# Reading a Nanobody Interface on a Bacterial DUF86 Protein, One Substitution at a Time

Trp90 is the only aromatic residue in the target site studied here. Around it, helices present Glu19, Ile93, Asn94, Arg95, Pro98, Gln99, Ile102, Gln103, Glu105 and Arg106, while loops add Ser22, Asn24, Leu25 and Arg26. The target is a bacterial DUF86 domain-containing protein, and the binder is a nanobody. Every structure and every verdict below is computed; no laboratory affinity measurement supports them.

Target sequence: MKDYKIFLRHILTEAEVLERNSVNLRYDDFINNEILCRAFIRSLEIIGEAVKNIPDNIKEKYSDVEWKKLAGMRDKLIHHYFGIDYEMIWDAINRKIPQLKIQVERMIEKES

Starting nanobody: EVQLVESGGGLVQAGGSLRLSCVASGIDISNDYMAWYRQPPGNERDWVATIINKYTKYADSVKGRFTVSRDNAKNTLYLQMNSLEPEDTATYYCWDRYYAIWGQGTLVTVSS

A model of the two together, with the target as the first chain:
């Protein structure tokens, strides 16, 4: 088993958690649910850390994935002066992460 | 007003084809996570197909027969349904994840 494929599976696990727990969620309900918001931030952090363990040659092969943005996501979600960037979390869980899940699923299939 | 409106449903013989449309108003659906669901008579709503950006995914029961696509210029999502079977009889709904909105549905009836 290639070590980086383990990290691809970690990404899928966290992406599934995010997707499952945000079905039909509305923005106003999200920003008012502190526990859910903290859970989403944690899952996004786990994804960002897993991305850092993906080799550069793999990232180059699948350049349609926003690897750099994903790896740096934690720093963008929390600002020194403004706190949590709820709009960025919302965009990630409803647009970026669902797309990443499909991209990683196809990577696992192709590299198997 | 923000809404999704499905059209293109109707009565069709088994083996036939239909193309469903979902026109979005008040929002830009370009690259959005959108999906088609269907609700057979007396049953729950089942997932059919998803499109995120340019990536697509299908339920096993429709793979190879159905194709989801999007025309960003017309702000419209499509479902091309080929080789229709009586089991495809359902009300078909489009859904946008980011805005958490559903269309009102369009009825597809496939006669044997």
């Amino acid at each position: 088993m290639k070590d980086y494929k383990i990290f691809l599976r970690h990404i899928l696990t966290e992406a599934e958690v995010l997707e499952r727990n945000s079905v039909n969620l509305r923005y106003d309900d999200f920003i008012n649910n502190e526990i859910l918001c903290r859970a989403f931030i944690r899952s996004l952090e786990i994804i960002g850390e897993a991305v850092k363990n993906i080799p550069d040659n793999i990232k180059e092969k699948y350049s349609d994935v926003e690897w750099k943005k994903l790896a740096g996501m934690r720093d963008k979600l929390i600002h020194h002066y403004f706190g949590i960037d709820y709009e960025m979390i919302w965009d990630a869980i409803n647009r970026k992460i669902p797309q990443l899940k499909i991209q990683v699923e196809r990577m696992i299939e192709k590299e198997s | 007003e923000v809404q999704l409106v499905e059209s293109g449903g109707g009565l069709v013989q088994a083996g036939g084809s239909l193309r469903l449309s979902c026109v979005a108003s008040g929002i830009d659906i370009s690259n959005d996570y959108m999906a088609w669901y269907r609700q057979p008579p007396g049953n729950e709503r089942d997932w059919v197909a998803t499109i995120i950006n340019k990536y697509t995914k299908y339920a096993d029961s429709v793979k190879g027969r159905f194709t989801v696509s999007r025309d960003n210029a017309k702000n419209t999502l499509y479902l091309q349904m080929n080789s229709l079977e009586p089991e495809d009889t359902a009300t078909y709904y489009c859904w946008d994840r980011y805005y958490a909105i559903w269309g009102q549905g369009t009825l597809v009836t496939v006669s044997s």

Numbers run sequentially along each chain, not by an antibody scheme. In the starting model, the binder's CDR1 offers Asp32 and Tyr33, CDR2 offers Ile52 through Lys57, and CDR3 offers Arg97 and Tyr98. Each step changes the parent, the best design so far, and substitutions are carried forward only if the variant is predicted to bind better.

## Step 1: Y33F and N53L

Problem: In CDR1, the binder's Tyr33 hydrogen-bonds to the target's Glu19 and packs against Pro98. In CDR2, Asn53 hydrogen-bonds to the target's Gln99. What happens when Phe and Leu replace them?

Solution: The pair is expected to reduce affinity by a large margin, so the parent stays. The model finds no reliable placement for either new side chain. Both substitutions remove a polar group that was hydrogen-bonding, which may be the cost, but the step cannot divide the blame.

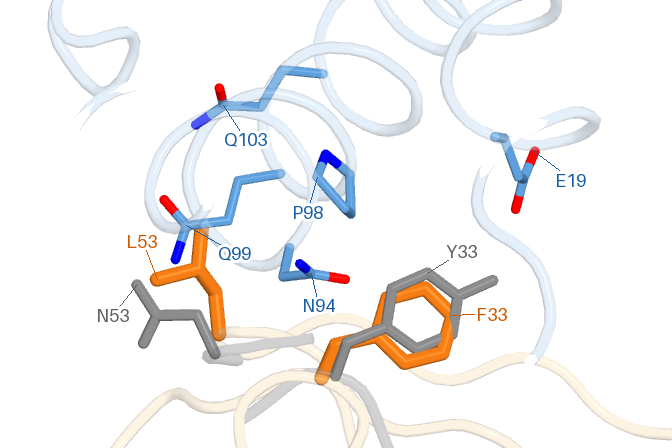
Close-up of Y33F and N53L, with the old side chains gray, the new ones orange, and target residues Glu19, Asn94, Pro98, Gln99 and Gln103 blue. The close-ups each come from a single predicted structure, whose polar contacts are dashed; only those that persist from model to model count as bonds in the text.

## Step 2: R97K and Y98P

Problem: In CDR3, the binder's Arg97 packs on the target's Glu19 and Asn94 and hydrogen-bonds to Ser22, Asn94 and the backbone of Glu19. Its neighbor Tyr98 packs on Trp90 and Arg95. How does a Lys-Pro pair compare?

Solution: The variant is predicted to bind more tightly, and both substitutions are carried forward. Lys97 keeps the hydrogen bonds to Ser22 and Asn94 and adds one to the backbone of Ile93; Pro98 packs on Asn94 and Arg95. Lysine probably works here because it preserves the positive charge, though the share owed to each change is unknown.

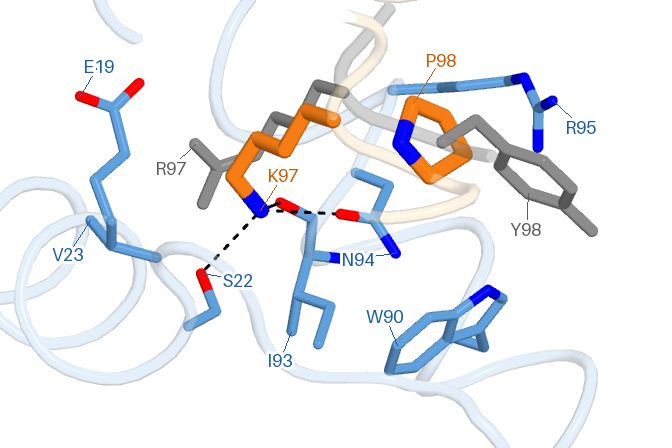
Close-up of R97K and Y98P with target residues Glu19, Ser22, Val23, Trp90, Ile93, Asn94 and Arg95.

## Step 3: K97S

Problem: The binder's Lys97 now hydrogen-bonds to the target's Ser22, Asn94 and the backbone of Ile93. Can a serine do its job?

Solution: K97S is predicted to bind far more weakly, and the parent keeps Lys97. No trustworthy position emerges for Ser97. Serine is short and uncharged, so it likely cannot replace lysine's long, positive side chain.

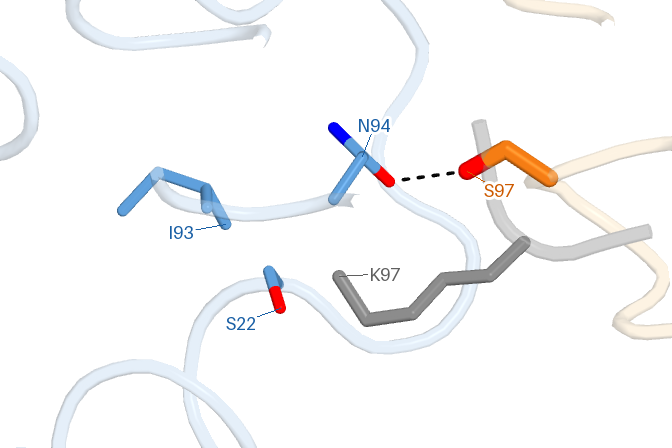
Close-up of K97S with target residues Ser22, Ile93 and Asn94.

## Step 4: D32N and Y55L

Problem: The binder's Asp32, in CDR1, forms a salt bridge with the target's Arg95. In CDR2, Tyr55 packs on Gln99, Ile102 and Gln103 and hydrogen-bonds to Asp64 and Gln103. What follows if Asn and Leu take over?

Solution: The pair is expected to enhance affinity, and it enters the parent. Asn32 makes no steady contact with the target, while Leu55 still packs on Gln99, Ile102 and Gln103. Asn53's hydrogen bond to Gln99 also disappears. These losses do not explain a gain; perhaps nonpolar leucine simply suits Ile102 well.

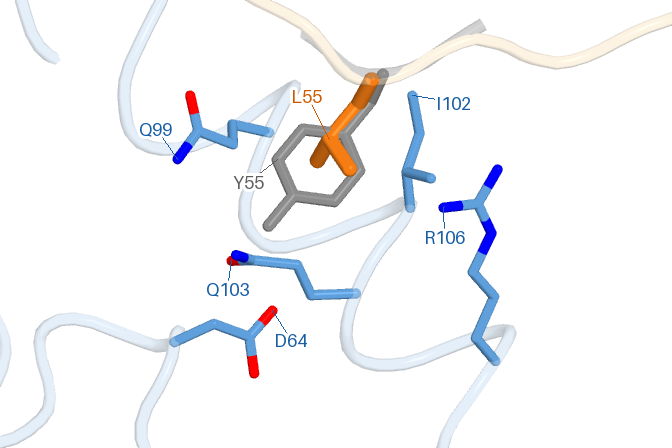
Close-up of Y55L with target residues Asp64, Gln99, Ile102, Gln103 and Arg106.

## Step 5: L55T and Y99S

Problem: The binder's Leu55 packs on the target's Gln99, Ile102 and Gln103. Tyr99, in CDR3, has no lasting contact with the target. What do Thr and Ser do in their places?

Solution: Affinity is expected to fall sharply, leaving the parent unchanged. Neither new residue can be placed with confidence. Threonine is smaller and more polar than leucine, a plausible reason for lost packing, but Y99S could also contribute.

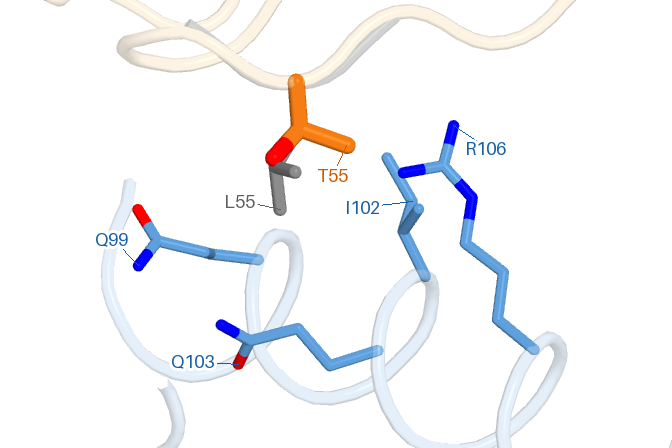
Close-up of L55T, laid onto the earlier design's pose, with target residues Gln99, Ile102, Gln103 and Arg106.

## Step 6: N31F

Problem: The binder's Asn31, in CDR1, only grazes the target's Arg95. Does a large aromatic ring make more of this position?

Solution: N31F is predicted to bind more weakly, so Asn31 remains in the parent. Phe31 still does no more than brush Arg95. Elsewhere, Tyr33 gains packing on Asn94, but Leu55 loses its packing on Ile102. The added bulk apparently earns no contact of its own, and the loss at Ile102 may matter.

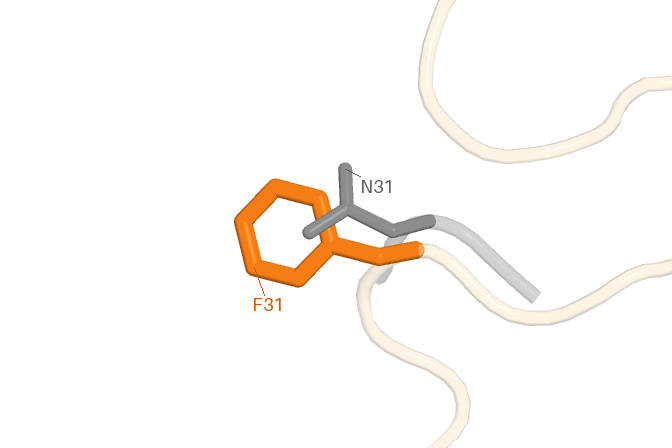
Close-up of N31F, with no target residue close enough to be drawn.

## Step 7: N53T and A100T

Problem: The binder's Asn53 has only a marginal contact with the target's Gln99, while Ala100, in CDR3, packs on Asn24. What if both become threonine?

Solution: This variant is predicted to bind much more weakly, and the parent stands. The model gives no dependable pose for either threonine. Threonine is bulkier than alanine, so crowding near Asn24 is possible, but N53T may be equally responsible.

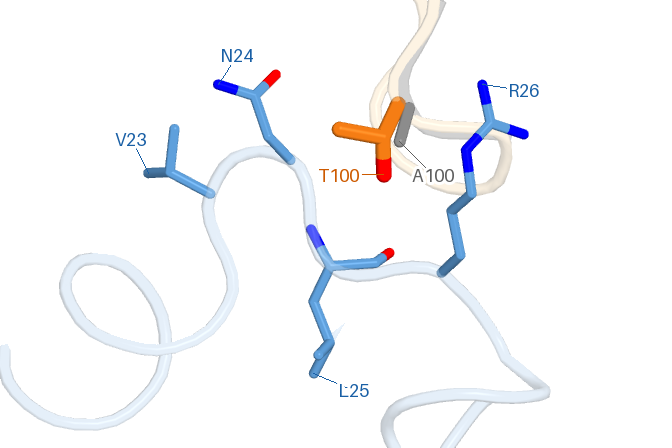
Close-up of A100T, laid onto the earlier design's pose, with target residues Val23, Asn24, Leu25 and Arg26.

## Step 8: I52F

Problem: The binder's Ile52, in CDR2, packs on the target's Arg95, Pro98 and Gln99. Would phenylalanine, also nonpolar but larger, serve as well?

Solution: I52F is expected to reduce affinity greatly, and Ile52 is kept. Where Phe52 would sit remains unclear. Since both residues are nonpolar, the larger size of the ring is the likelier problem.

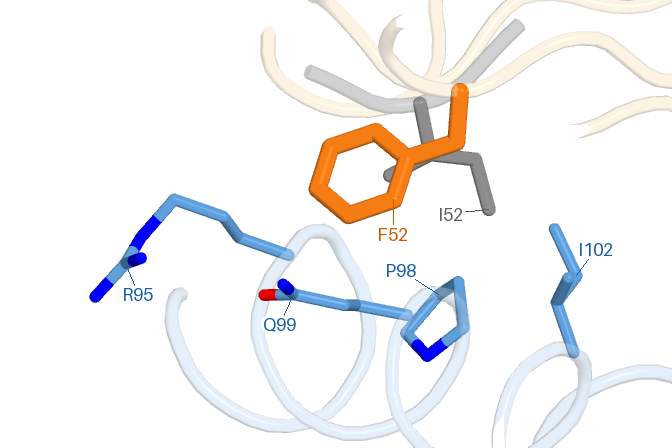
Close-up of I52F with target residues Arg95, Pro98, Gln99 and Ile102.

## Step 9: P98G

Problem: The binder's Pro98 packs on the target's Asn94. What does removing its side chain altogether do?

Solution: P98G is predicted to bind about as tightly as the parent, which is retained. Gly98 lightly touches Leu25, Trp90 and Asn94, and the binder's Tyr33 now packs on Asn94. That new contact may offset the lost proline packing.

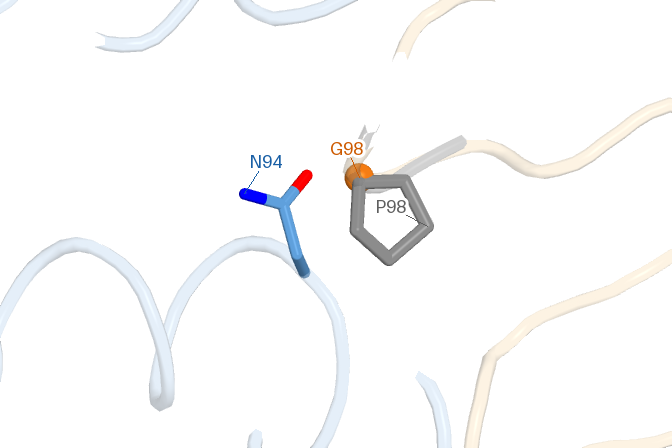
Close-up of P98G with target residue Asn94.

## Step 10: N53Y and A100V

Problem: The binder's Asn53 lightly touches the target's Gln99, and Ala100 packs on Asn24. How do the larger Tyr and Val fare?

Solution: The double variant is expected to lose a great deal of affinity; the parent is unchanged. Neither side chain settles into a believable position. Both replacements are bulkier, so poor fit is a reasonable suspicion at either site, with no way to choose between them.

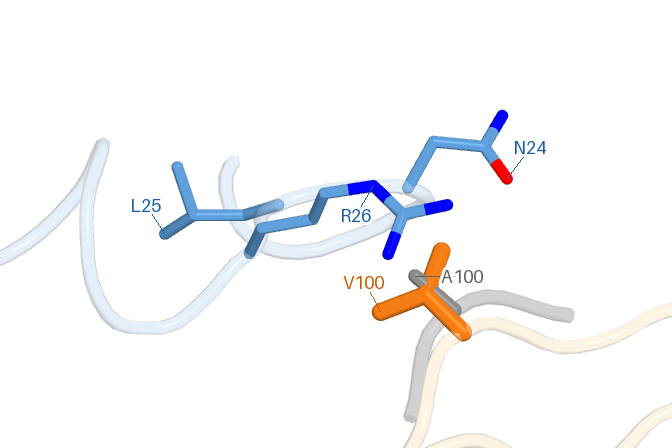
Close-up of A100V with target residues Asn24, Leu25 and Arg26.

## Step 11: L55I and K57Y

Problem: The binder's Leu55 packs on the target's Gln99, Ile102 and Gln103, and Lys57 forms a salt bridge with Glu105. Can Ile and Tyr stand in for them?

Solution: Binding is predicted to be far weaker, and neither substitution is kept. No secure pose is available for the new pair. Tyrosine lacks the positive charge needed to pair with Glu105, a likely penalty, although L55I may add its own.

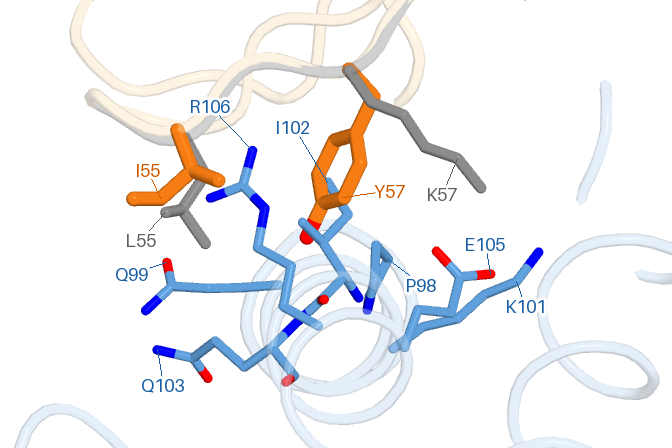
Close-up of L55I and K57Y, laid onto the earlier design's pose, with target residues Pro98, Gln99, Lys101, Ile102, Gln103, Glu105 and Arg106.

## Step 12: T56G and P98I

Problem: The binder's Thr56 uses its backbone to hydrogen-bond to the target's Arg106, while Pro98 packs on Asn94. What happens with Gly and Ile?

Solution: The combination is expected to reduce affinity severely, and the parent holds. The new residues cannot be positioned reliably. Glycine's extra flexibility might disturb the backbone contact, but P98I is an equally open suspect.

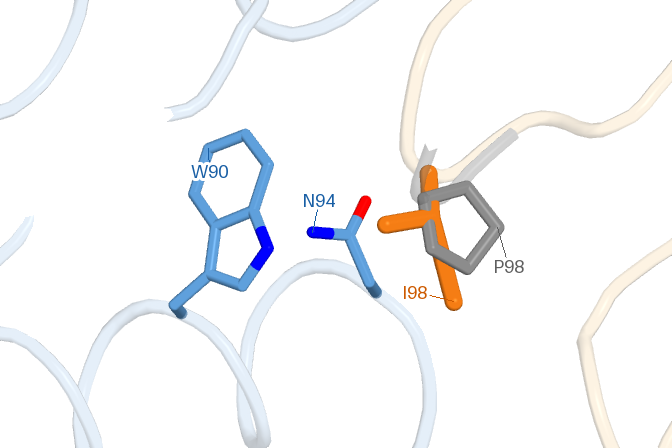
Close-up of P98I, laid onto the earlier design's pose, with target residues Trp90 and Asn94.

## Step 13: P98I

Problem: Here the binder's Pro98, packed on the target's Asn94, becomes isoleucine alone. Does it matter without T56G?

Solution: It does: P98I is predicted to bind far more weakly by itself, so Pro98 stays. It could therefore account for the previous loss, leaving T56G unjudged. Ile98 packs on Asn94 and Arg95, and the binder's Asn32 gains a hydrogen bond to Arg95. These contacts do not explain the drop.

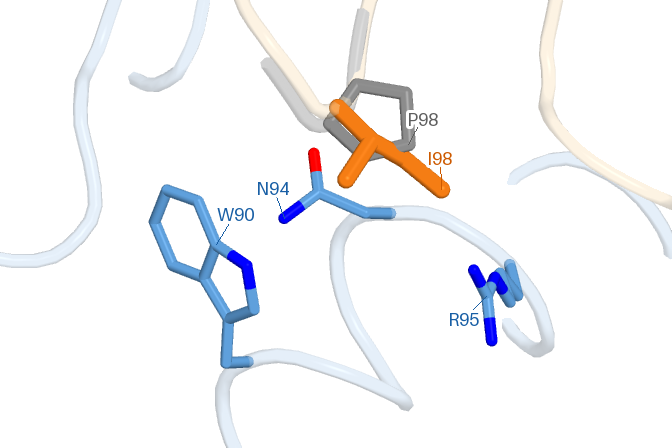
Close-up of P98I with target residues Trp90, Asn94 and Arg95.

## Step 14: P98K and Y99R

Problem: The binder's Pro98 packs on the target's Asn94; Tyr99 has no steady target contact. What do two adjacent positive residues do?

Solution: The pair is predicted to bind much more weakly, and the parent remains. No confident arrangement shows what Lys98 or Arg99 would touch. The contacts offer no explanation, and the two effects cannot be separated here.

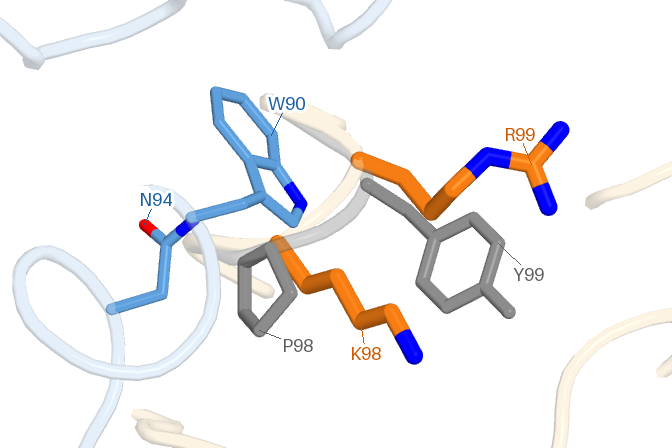
Close-up of P98K and Y99R, laid onto the earlier design's pose, with target residues Trp90 and Asn94.

## Step 15: L55T

Problem: The binder's Leu55 packs on the target's Gln99, Ile102 and Gln103. What does threonine do here when Tyr99 is left alone?

Solution: L55T is expected to cut affinity heavily on its own, and Leu55 is retained. It is thus enough to account for the loss seen with Y99S, whose own effect stays unknown. Thr55 has no dependable pose; its smaller, more polar side chain probably packs less well.

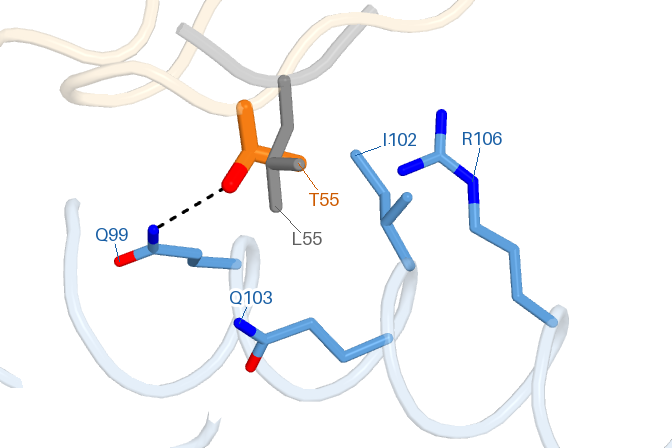
Close-up of L55T with target residues Gln99, Ile102, Gln103 and Arg106.

## Step 16: N31A and A100R

Problem: The binder's Asn31 skims the target's Arg95, and Ala100 packs on Asn24. What if the first shrinks to Ala and the second grows to Arg?

Solution: The variant is predicted to bind far more weakly, so both original residues stay. The model cannot place either replacement convincingly. Arginine is far larger than alanine and may not fit beside Asn24, though N31A is not excluded as a contributor.

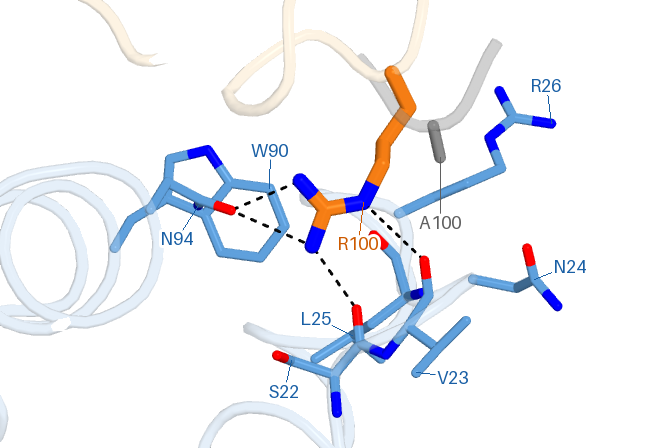
Close-up of A100R with target residues Ser22, Val23, Asn24, Leu25, Arg26, Trp90 and Asn94.

## Step 17: L55N and A100P

Problem: The binder's Leu55 packs on the target's Gln99, Ile102 and Gln103, and Ala100 packs on Asn24. How do Asn and Pro perform?

Solution: A large loss of affinity is expected, and the parent is kept. Neither Asn55 nor Pro100 receives a firm placement. Polar asparagine is a poor substitute for leucine's nonpolar packing, a likely factor, but A100P may also hurt.

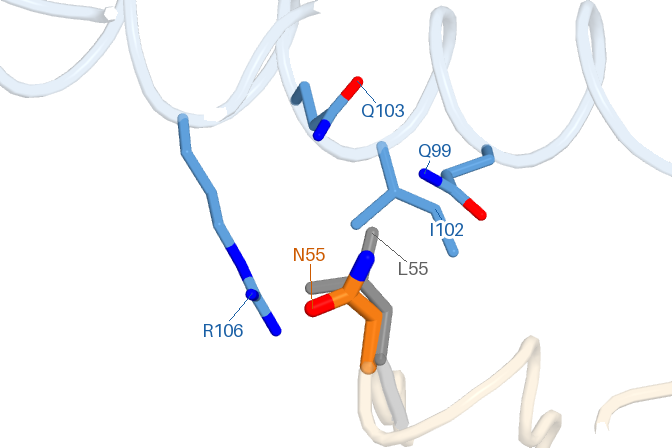
Close-up of L55N, laid onto the earlier design's pose, with target residues Gln99, Ile102, Gln103 and Arg106.

## Step 18: P98K

Problem: The binder's Pro98 packs on the target's Asn94. What does lysine do here when Tyr99 is preserved?

Solution: P98K is predicted to bind more tightly and joins the parent. So the earlier loss with Y99R depended on Arg99 being present. Lys98 itself only skims Trp90 and Asn94. Tyr33 gains packing on Asn94 and Asn53 regains its hydrogen bond to Gln99, while Tyr33's packing on Glu19 and Lys97's bond to the Ile93 backbone are lost. With gains and losses mixed, the contacts explain the improvement only partly.

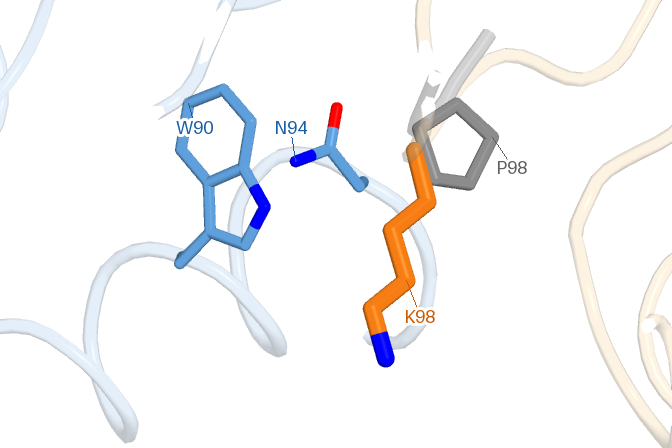
Close-up of P98K with target residues Trp90 and Asn94.

## The Final Design

The best design is the parent after P98K. Relative to the start it carries D32N, Y55L, R97K and Y98K, and it is predicted to bind far more tightly, through an interface modelled with moderate confidence.

Final nanobody: EVQLVESGGGLVQAGGSLRLSCVASGIDISNNYMAWYRQPPGNERDWVATIINKLTKYADSVKGRFTVSRDNAKNTLYLQMNSLEPEDTATYYCWDKKYAIWGQGTLVTVSS

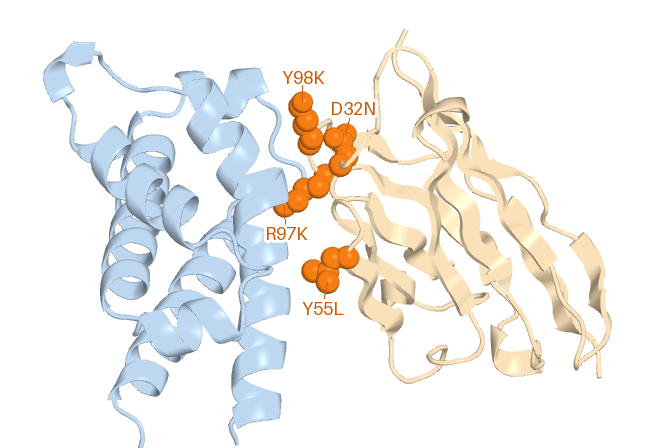
The whole final complex, with the target pale blue, the binder pale orange, and the side chains that differ from the start shown as orange spheres.

## What This Target Wants from a Binder

The predictions favor a nonpolar center in CDR2. Leu55 packs on the target's Gln99 and Ile102, and threonine there is costly by itself; Asn and Ile also accompany large losses, but only in pairs. Ile52 covers Arg95, Pro98 and Gln99, where the larger Phe is disfavored.

Around that center, polar and charged groups matter. Position 97 favors a long, positive side chain: Lys97 hydrogen-bonds to Ser22 and Asn94, and serine fails to replace it. Lys57 pairs with Glu105, so keeping its charge is sensible, though it was changed only alongside Leu55. Asn53 hydrogen-bonds to Arg95 and Gln99 in the final model; Leu, Thr and Tyr all coincide with large losses, always in pairs. Thr56 reaches Arg106 through its backbone, so its side chain's importance is unsettled.

Tyr33 packs on Asn94 and Pro98, and its one replacement, Phe, was never tested alone. Ala100 sits against Asn24, and every larger residue tried there came with a large predicted loss, again never in isolation. Small is the cautious choice.

Position 98 follows no simple rule: Lys is favored, Pro and Gly are about equal, and Ile is strongly disfavored. Asn32 is acceptable without Asp32's salt bridge. At the edge, avoid Phe at position 31, and avoid Arg at position 99 beside Lys98.